# Designing an antibody against a nuclear transport factor 2 family protein

The target is a nuclear transport factor 2 family protein from Pseudomonadota, and the binder is an antibody Fv, a heavy-chain variable domain paired with a light-chain one. The structures and the binding outcomes here are all computed, none of them measured, so whether any of these antibodies really binds is unknown.

Target sequence: MDLVEQAKGYYRAYERHDRGFMEENLRPDFTFTSPFDDHIDRDAWWKRCWPKEPLHQKFDFVTVMQDGARVFVAYECTMHIPNATHPDAHFRNAELLTFEDGKLKSVEVFFGDPPRGLTRHEFAVQSGAA

Starting design, heavy chain then light chain: VH: DVQLQESGPSLVKPSQTLSLTCSVTGDSISLYAISWIRKFPGNRLEYMGYVSLSGRTDYNPSLKSRISITRDTSKNQYYLDLNSVTTEDTATYYCANLFLSYWGQGTLVTVSA VL: DIVLTQSPATLSVTPGNSVSLSCRASQSIGLYLHWYQQKSHESPRLLIKAAKELESGIPSRFSGSGSGTDFTLSINSVETEDFGMYFCQQDFEFPYTFGGGTKLEIK

Backbone model:
Amino acid sequence: MDLVEQAKGYYRAYERHDRGFMEENLRPDFTFTSPFDDHIDRDAWWKRCWPKEPLHQKFDFVTVMQDGARVFVAYECTMHIPNATHPDAHFRNAELLTFEDGKLKSVEVFFGDPPRGLTRHEFAVQSGAA
Amino acid sequence: DVQLQESGPSLVKPSQTLSLTCSVTGDSISLYAISWIRKFPGNRLEYMGYVSLSGRTDYNPSLKSRISITRDTSKNQYYLDLNSVTTEDTATYYCANLFLSYWGQGTLVTVSA
Amino acid sequence: DIVLTQSPATLSVTPGNSVSLSCRASQSIGLYLHWYQQKSHESPRLLIKAAKELESGIPSRFSGSGSGTDFTLSINSVETEDFGMYFCQQDFEFPYTFGGGTKLEIK
């Protein structure tokens, strides 16, 4: 199983607002961890982390490296934030994706700096992550 | 109040390199991912490629051997180089943000002997 | 590459009447279809993003609909400032592509 391509598919699903991909490819026992969320379950993840409306966003991968059942992803993202004073926001994150039985078991997010001109909290609110 | 402006020669000879500059002004936060688009005679638009804030690029495969998009963030300028041009490269060239919601005014480049 | 086919190529309309412009994609692109207006000697202007979201500052007589492969731009009660070229554009899959355009002429 090529988990690098599956990991990239997770980010393409965000770009394309592809709920069906996520419904098929996240395990029932999926957990999500970030500086704001500690092992939240799949239902909480849908509510807190999945955008309610399509977002204009583009992921550019810095690196995607598989280590066994885990894939480390470092990326840059350009995102349109409605009503922002600038046309586009730019940020970087690193994420660790863990797979089990060919599906995504967990994601842990390590935040880079928020987009220029925004605090972490302003970015979370403006991007619709709340 | 963000402004994009293309500049460069309006006439280029076949086999030469077409070089254009996109200058971004009017914004104290000056980090953009910039796209280049061209419009041929007859109203056909072609997305050429982009450069990200970190300098990563993605190019239309139809141009990949001939195109280079670069930047100088200290000058807030972005550059298009298109090598080995022919008369088929005659077009109006635009720079824009990645999502194409802000466009420059465009500059007509004619490729002629 | 994803081909976007716009029809009709030219549409003549009397101001005050409503029109619809078609854009058909060669494969499903979800909602990642955007509409632009370009008047003579001007740059393209974004009208509708994500098939149906009206861009800030665009008159409400413009609207968009559709998903997947079939998309429509509608102009309710066309005004004289509306004539010009209209393009659809997809950013579902790189390279991004544009439709061939529809010319809206005032009859």
């Amino acid at each position: 199983m090529d988990l690098v391509e599956q990991a990239k598919g997770y980010y393409r699903a965000y770009e394309r607002h592809d709920r069906g991909f996520m419904e098929e490819n996240l395990r029932p026992d999926f957990t999500f961890t970030s500086p704001f969320d500690d092992h939240i379950d799949r239902d909480a993840w849908w509510k807190r982390c999945w955008p309610k409306e399509p977002l204009h966003q583009k992921f550019d991968f810095v690196t995607v490296m598989q280590d066994g059942a885990r894939v480390f992803v470092a990326y840059e993202c350009t995102m349109h934030i409605p009503n922002a004073t600038h046309p586009d926001a730019h940020f970087r994150n690193a994420e660790l994706l863990t797979f089990e039985d060919g599906k995504l078991k967990s994601v842990e997010v390590f935040f880079g700096d928020p987009p220029r001109g925004l605090t972490r909290h302003e970015f979370a609110v403006q991007s619709g992550a709340a | 109040d963000v402004q994009l402006q293309e500049s460069g020669p309006s006439l280029v000879k076949p086999s030469q390199t077409l070089s254009l500059t996109c200058s971004v002004t009017g914004d104290s936060i000056s980090l953009y991912a910039i796209s280049w688009i061209r419009k041929f005679p007859g109203n056909r638009l072609e997305y050429m490629g982009y450069v990200s804030l970190s300098g990563r690029t993605d190019y239309n495969p139809s141009l990949k051997s001939r195109i280079s998009i670069t930047r100088d963030t200290s000058k807030n300028q972005y550059y298009l180089d298109l090598n080995s041009v022919t008369t088929e490269d005659t077009a109006t060239y635009y720079c824009a943000n990645l999502f194409l919601s802000y466009w420059g005014q465009g500059t007509l480049v004619t490729v002629s002997a | 590459d994803i081909v976007l086919t716009q029809s009709p190529a030219t549409l003549s309309v009397t101001p005050g009447n409503s029109v619809s412009l078609s854009c058909r994609a060669s494969q499903s692109i979800g909602l990642y279809l955007h509409w632009y207006q370009q008047k003579s000697h001007e740059s393209p202007r974004l009208l509708i993003k994500a098939a149906k979201e009206l861009e800030s500052g665009i008159p409400s007589r413009f609207s968009g609909s559709g998903s997947g492969t079939d998309f429509t731009l509608s102009i309710n009660s066309v005004e004289t400032e509306d004539f010009g070229m209209y393009f659809c554009q997809q950013d579902f899959e790189f390279p991004y592509t544009f439709g061939g355009g529809t010319k809206l002429e005032i009859k």

Binder residues carry the prefix H: or L:, and residues without a prefix belong to the target. Numbering runs sequentially along each chain, so it won't match the usual antibody schemes. The starting design has no reliable placement on the target: the model can't settle on how it sits, so its contacts can't be read. It is the first parent sequence, the one each candidate is compared with unless a better one replaces it.

## First looks at the CDR loops

Is the H:S101Y/L:H34Y variant predicted to bind the target more tightly than the parent sequence? One mutation enlarges a small residue in CDR-H3, and the other swaps histidine for tyrosine in CDR-L1. Neither old residue has a readable contact. No, it is predicted to bind less tightly. The candidate isn't placed reliably either, so the contacts can't say why, and the parent sequence stays.

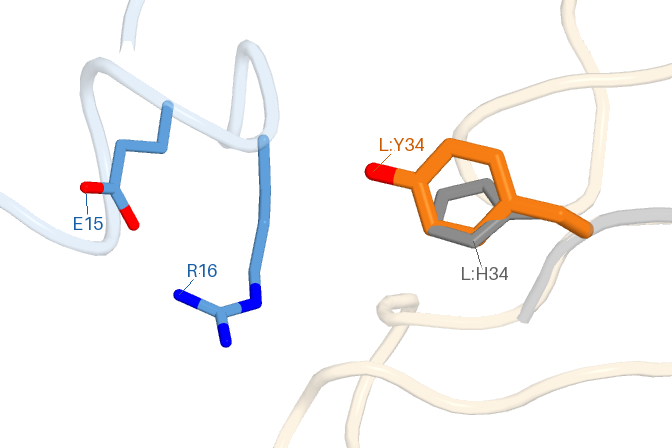
Close-up of L:H34Y near target residues E15 and R16, with the old binder laid onto the new pose; old side chain gray, new one orange, target blue. Only one of the repeated predictions is pictured each time, with dashes for its possible hydrogen bonds; the text counts only contacts that most of the models share.

Any predicted binding benefit from H:A33Q/H:L53V? The first puts a longer, polar side chain in CDR-H1, and the second trims a greasy one in CDR-H2, both at positions with no readable contacts. None; the pair is a predicted liability. The pose remains unsettled, which leaves the loss unexplained, and neither mutation is kept.

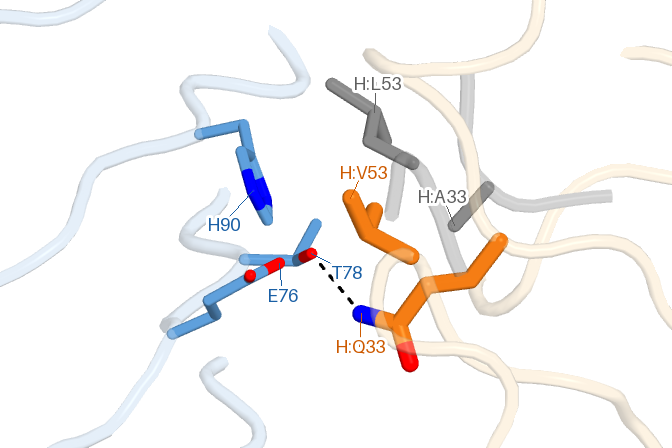
Close-up of H:L53V and H:A33Q near target residues E76, T78 and H90.

Would H:L98D/L:D91M be a predicted gain or loss for binding to the target? CDR-H3 trades a greasy leucine for a negative charge, while CDR-L3 gives up a negative charge for a greasy methionine. Again, the old contacts can't be read. A loss, by prediction. With no dependable pose before or after, the two changes can't be told apart, and the parent sequence is unchanged.

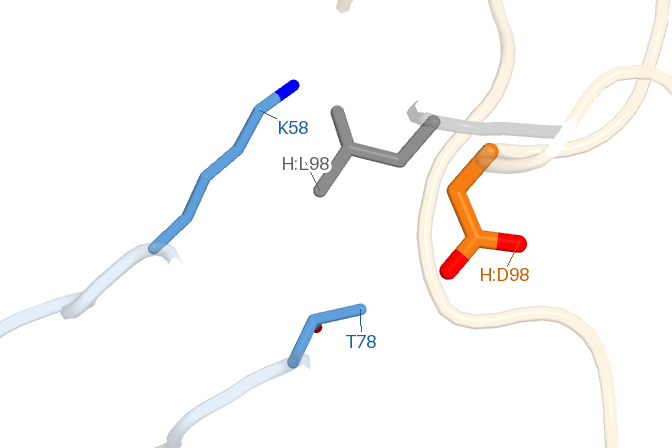
Close-up of H:L98D near target residues K58 and T78.

## The tip of CDR-H2, with CDR-L2

Is H:L53P/L:A50N predicted to bind more tightly than the parent sequence? Proline stiffens the CDR-H2 loop, and asparagine brings a polar group to CDR-L2, where alanine had none. The old residues still have no readable contacts. Yes, more tightly, according to the model, and the complex now has a pose that can be read. H:P53 rests against H90, and L:N50 hydrogen-bonds to H56. A stiffer loop and a new polar contact may both help, but the pair was tried together, so neither earns sole credit. Both mutations carry forward.

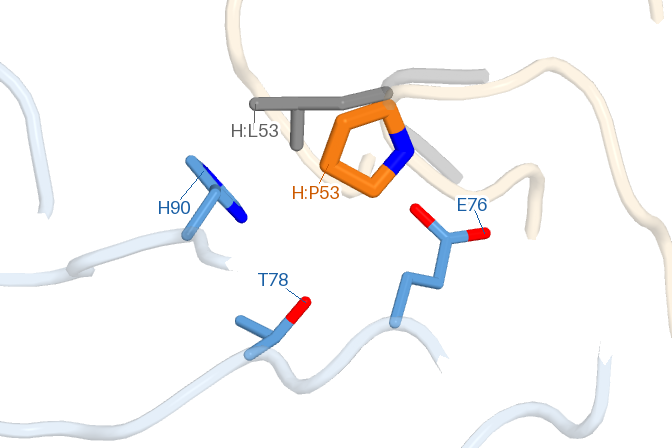
Close-up of H:L53P near target residues E76, T78 and H90.

## Around K58 and D60

Any predicted binding benefit from H:D27G/H:Y50R/L:D91I? In the parent sequence, H:Y50 hydrogen-bonds to K58 and D60 and lies against both. H:D27 only grazes H86, and L:D91 only grazes H56. None; it's a severe predicted liability, and the reliable pose disappears. Losing the tyrosine ring at H:50 is a plausible contributor, though three changes came together. The parent sequence stands.

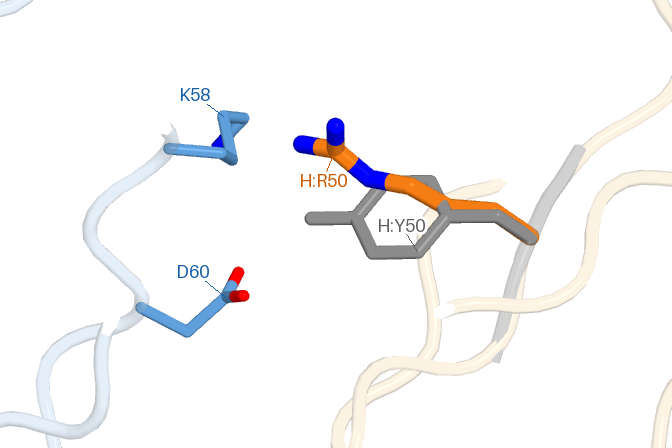
Close-up of H:Y50R near target residues K58 and D60, with the variant laid onto the earlier design's pose.

Would H:L98V/L:Y96K be a predicted gain or loss? H:L98 nestles against K58 and T78, and L:Y96 makes slight contact with K58. A large loss, the model predicts, with no dependable pose left. Valine is smaller than leucine and may fill the space less well, while lysine puts a positive charge near the positive K58. Either could matter, and neither is retained.

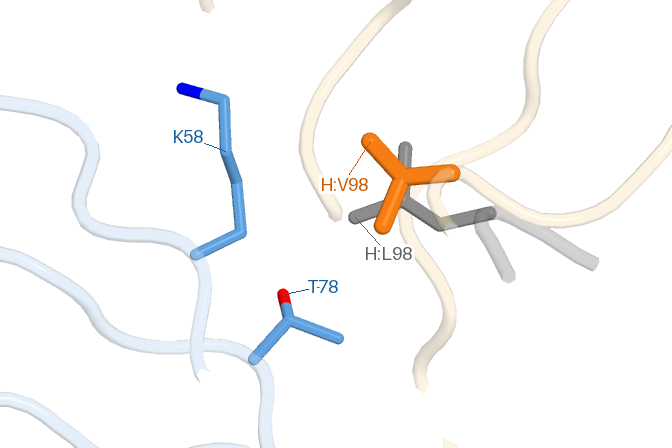
Close-up of H:L98V near target residues K58 and T78.

Is H:Y32F/H:R56G predicted to bind the target more tightly than the parent sequence? H:Y32 has no steady contact to lose, whereas H:R56 lies along V62. No, just as tightly, by prediction. H:F32 and H:G56 both lack steady contacts. Elsewhere, H:L31 picks up H90 as H:I29 lets go of R116. The arginine's contact with V62 seems to be worth little, at least in this pairing. The parent sequence stays.

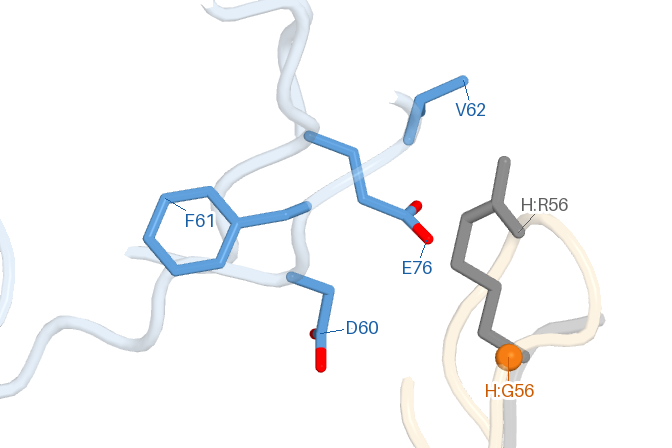
Close-up of H:R56G near target residues D60, F61, V62 and E76.

Any predicted benefit from H:A33L/H:Y102R? H:A33 brushes T78, and H:Y102 brushes P87. None; the model expects a heavy liability and can no longer place the candidate. The light contacts don't account for so large a drop. Leucine may simply be too bulky where alanine fits, but the arginine could be at fault instead. Neither moves on.

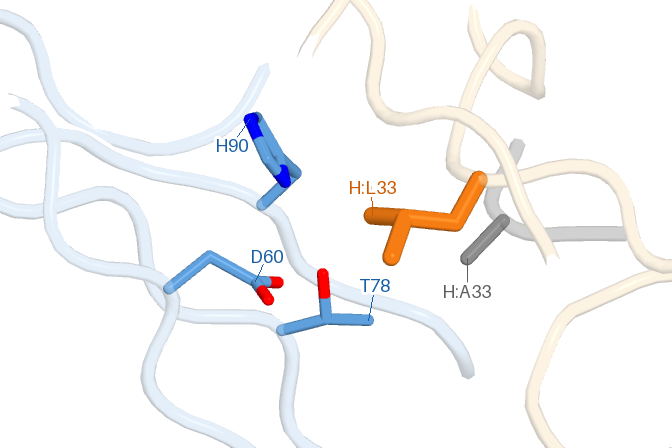
Close-up of H:A33L near target residues D60, T78 and H90.

## CDR-L1, by H56 and R16

Would L:H34F be a predicted gain or loss for binding? This is a single change, at a histidine that both hydrogen-bonds to H56 and stacks against it. Neither one, by prediction. Phenylalanine keeps the packing on H56 but not the hydrogen bond, and H:I29 loses R116. An aromatic ring appears to be enough to hold even here. The histidine stays in the parent sequence.

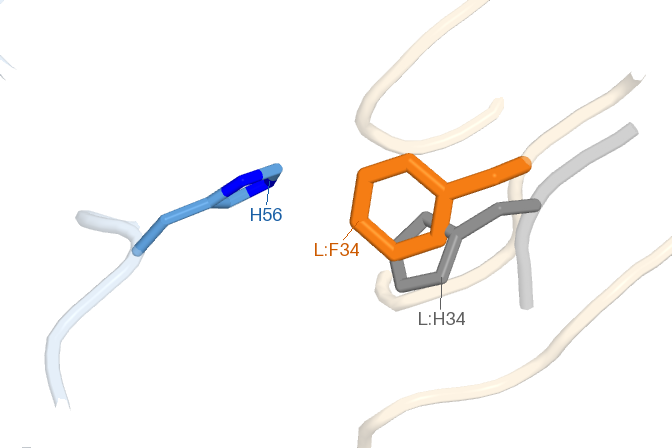
Close-up of L:H34F near target residue H56.

Is L:Y32L predicted to bind more tightly than the parent sequence? L:Y32 hydrogen-bonds to the backbone of E15 and H17 and lies across E15, R16 and H17, so leucine puts a good deal at stake. Yes, more tightly, in the model's estimate. Yet L:L32 touches only R16, H:I29 releases R116, and L:H34 drops its hydrogen bond to H56. The contacts don't explain the gain, but because the mutation was tested alone, the credit is its own. It carries forward.

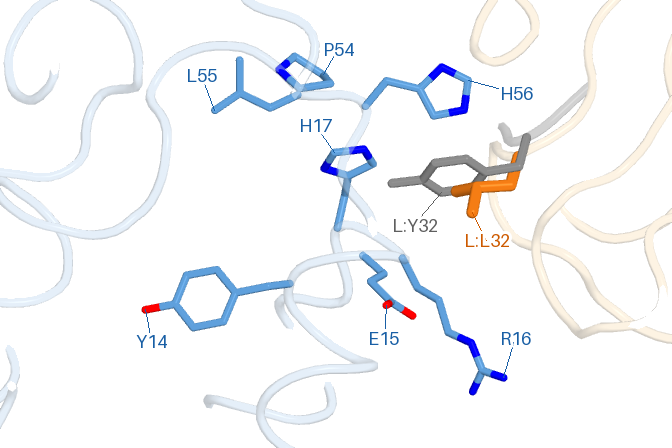
Close-up of L:Y32L near target residues Y14, E15, R16, H17, P54, L55 and H56.

## CDR-H3 and the face of CDR-H2

Any predicted binding benefit from H:F99P? H:F99 lies against H56, Q57, T78, M79 and H80, a broad stretch of the target. None; it's a large predicted liability, and the pose is lost. Proline has no aromatic ring to cover that surface, and it also restricts the backbone. With nothing else changed, the loss belongs to this mutation. Phenylalanine stays.

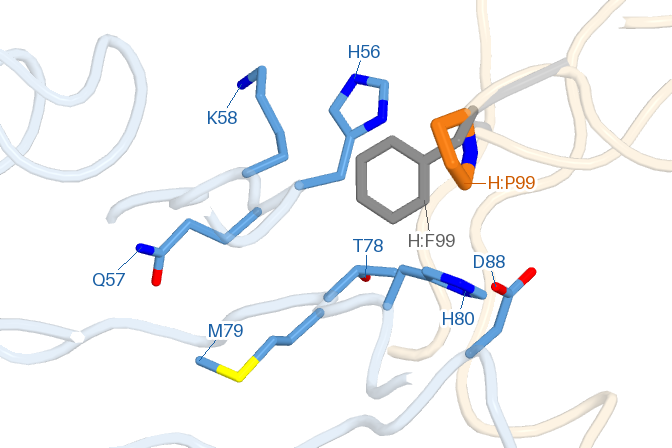
Close-up of H:F99P near target residues H56, Q57, K58, T78, M79, H80 and D88, with the variant laid onto the earlier design's pose.

Would H:P53Y/H:R56N/L:N50A be a predicted gain or loss? H:P53 sits on H90, H:R56 sits on V62, and L:N50 now only grazes H17 and P54. A loss, the model predicts, though the pose survives. H:Y53 reaches both E76 and H90, H:N56 merely skims D60 and F61, and L:A50 has no steady contact. H:V2 gains P87 and H:F99 gains K58, but H:L31 lets go of R116 and H:Y50 no longer packs on K58 or D60. That weakened tyrosine contact may be part of the cost. The parent sequence remains.

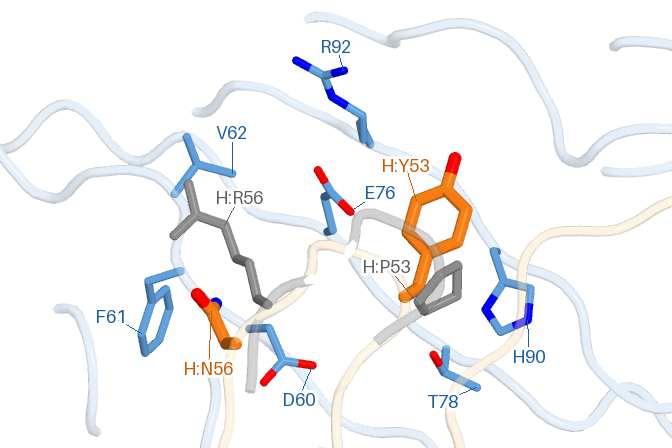
Close-up of H:P53Y and H:R56N near target residues D60, F61, V62, E76, T78, H90 and R92.

Is H:Y50Q/H:N97K predicted to bind more tightly than the parent sequence? H:Y50 hydrogen-bonds to and packs on K58 and D60, and H:N97 hydrogen-bonds to D88. No, far less tightly, by prediction, and no reliable pose is left. Glutamine can still hydrogen-bond but has no ring, which may be what is missed. The lysine, tried alongside it, can't be ruled out. Neither is kept.

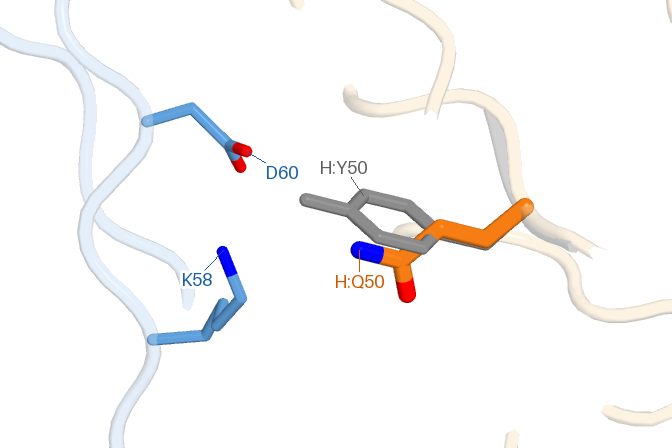
Close-up of H:Y50Q near target residues K58 and D60, with the variant laid onto the earlier design's pose.

Any predicted benefit from H:D27K/H:S52Y/H:Y102H? H:D27 forms a salt bridge with R116, H:S52 hydrogen-bonds to E76, and H:Y102 lightly touches D88. None; it's a severe predicted liability, and the pose goes with it. Lysine would set a positive charge against R116, a plausible part of the damage, but the trio can't be separated. The parent sequence stays.

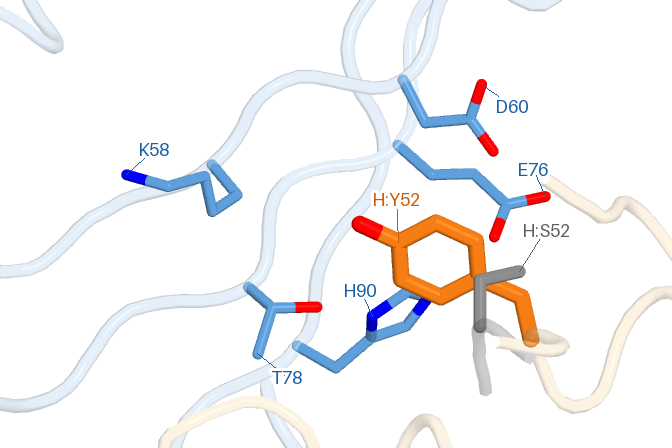
Close-up of H:S52Y near target residues K58, D60, E76, T78 and H90.

## CDR-H2 by E76, and the light chain by R16

Would H:S52T/H:R56I be a predicted gain or loss for binding? H:S52 hydrogen-bonds to E76, and H:R56 lies on V62. A gain, by prediction. H:T52 keeps the bond to E76 and also packs on it and on D60, while H:I56 packs on D60. H:F99 adds K58, though H:D27 gives up its salt bridge with R116 and H:Y50 its packing on K58. Threonine's extra methyl group may help it pack, but the pair shares the credit. Both carry forward.

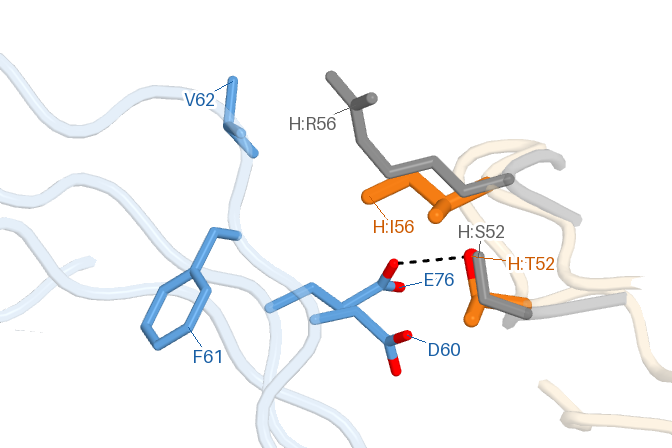
Close-up of H:R56I and H:S52T near target residues D60, F61, V62 and E76.

Is H:S54G/L:H34Y/L:F92Y predicted to bind more tightly than the parent sequence? H:S54 hydrogen-bonds to E76 through both backbone and side chain, L:H34 packs on H56, and L:F92 packs on R16 with a backbone hydrogen bond to it. Yes, more tightly, the model predicts. H:G54 keeps the backbone bond, L:Y34 adds a hydrogen bond to its packing on H56, and L:Y92 holds the same contacts as before. The new bond to H56 is a reasonable partial explanation, but the three arrived together. All are kept.

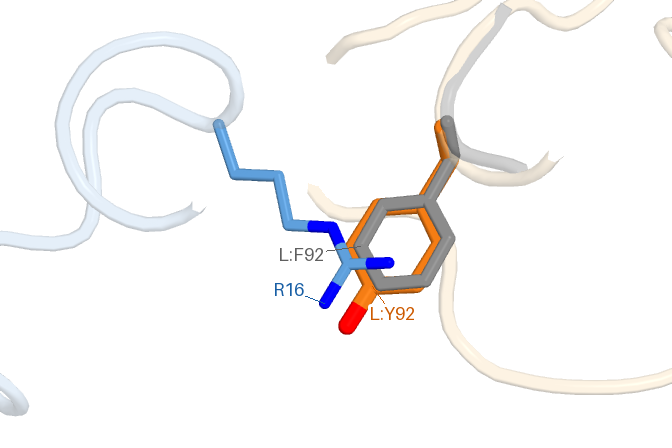
Close-up of L:F92Y near target residue R16.

## The whole complex

This last candidate is the best overall. It is predicted to bind far better than the starting design, and its pose is now a confident one.

Final design, heavy chain then light chain: VH: DVQLQESGPSLVKPSQTLSLTCSVTGDSISLYAISWIRKFPGNRLEYMGYVTPGGITDYNPSLKSRISITRDTSKNQYYLDLNSVTTEDTATYYCANLFLSYWGQGTLVTVSA VL: DIVLTQSPATLSVTPGNSVSLSCRASQSIGLLLYWYQQKSHESPRLLIKNAKELESGIPSRFSGSGSGTDFTLSINSVETEDFGMYFCQQDYEFPYTFGGGTKLEIK

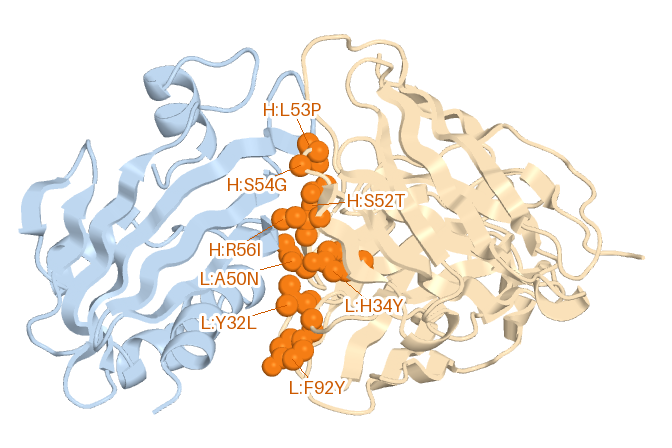
The whole final complex, target pale blue and binder pale orange, with the side chains that differ from the start as orange spheres.

## What this target wants from a binder

The predictions favor a heavy chain that does most of the work. At H:99 they favor a large aromatic: phenylalanine covers a broad stretch from H56 to D88, and proline alone undoes it. At H:50, tyrosine suits K58 and D60, and both replacements fared badly, though always in company. Leucine at H:98 looks similarly worth keeping, with the same caveat.

In CDR-H2, a small hydroxyl residue at H:52 can bond to E76, with threonine in the best design. Proline at H:53 sits well on H90, and H:56 tolerates some change, with isoleucine in the best design. H:54 seems to need no side chain, since its backbone reaches E76. Polar H:N97 bonds to D88, and acidic H:D27 bonds to H86.

On the light chain, L:34 favors an aromatic facing H56. Tyrosine there appears in both a losing and a winning combination, so its value depends on context. Leucine at L:32 is favored over tyrosine, for reasons the contacts don't show. L:Y92 keeps hold of R16, and L:D91 and L:K49 add hydrogen bonds to H56 and H80.

What to avoid, on these predictions, is breaking the aromatic contact at H:99. More tentatively, it is also wise to avoid removing the ring at H:50, enlarging H:33, or placing positive charge at H:27 near R116.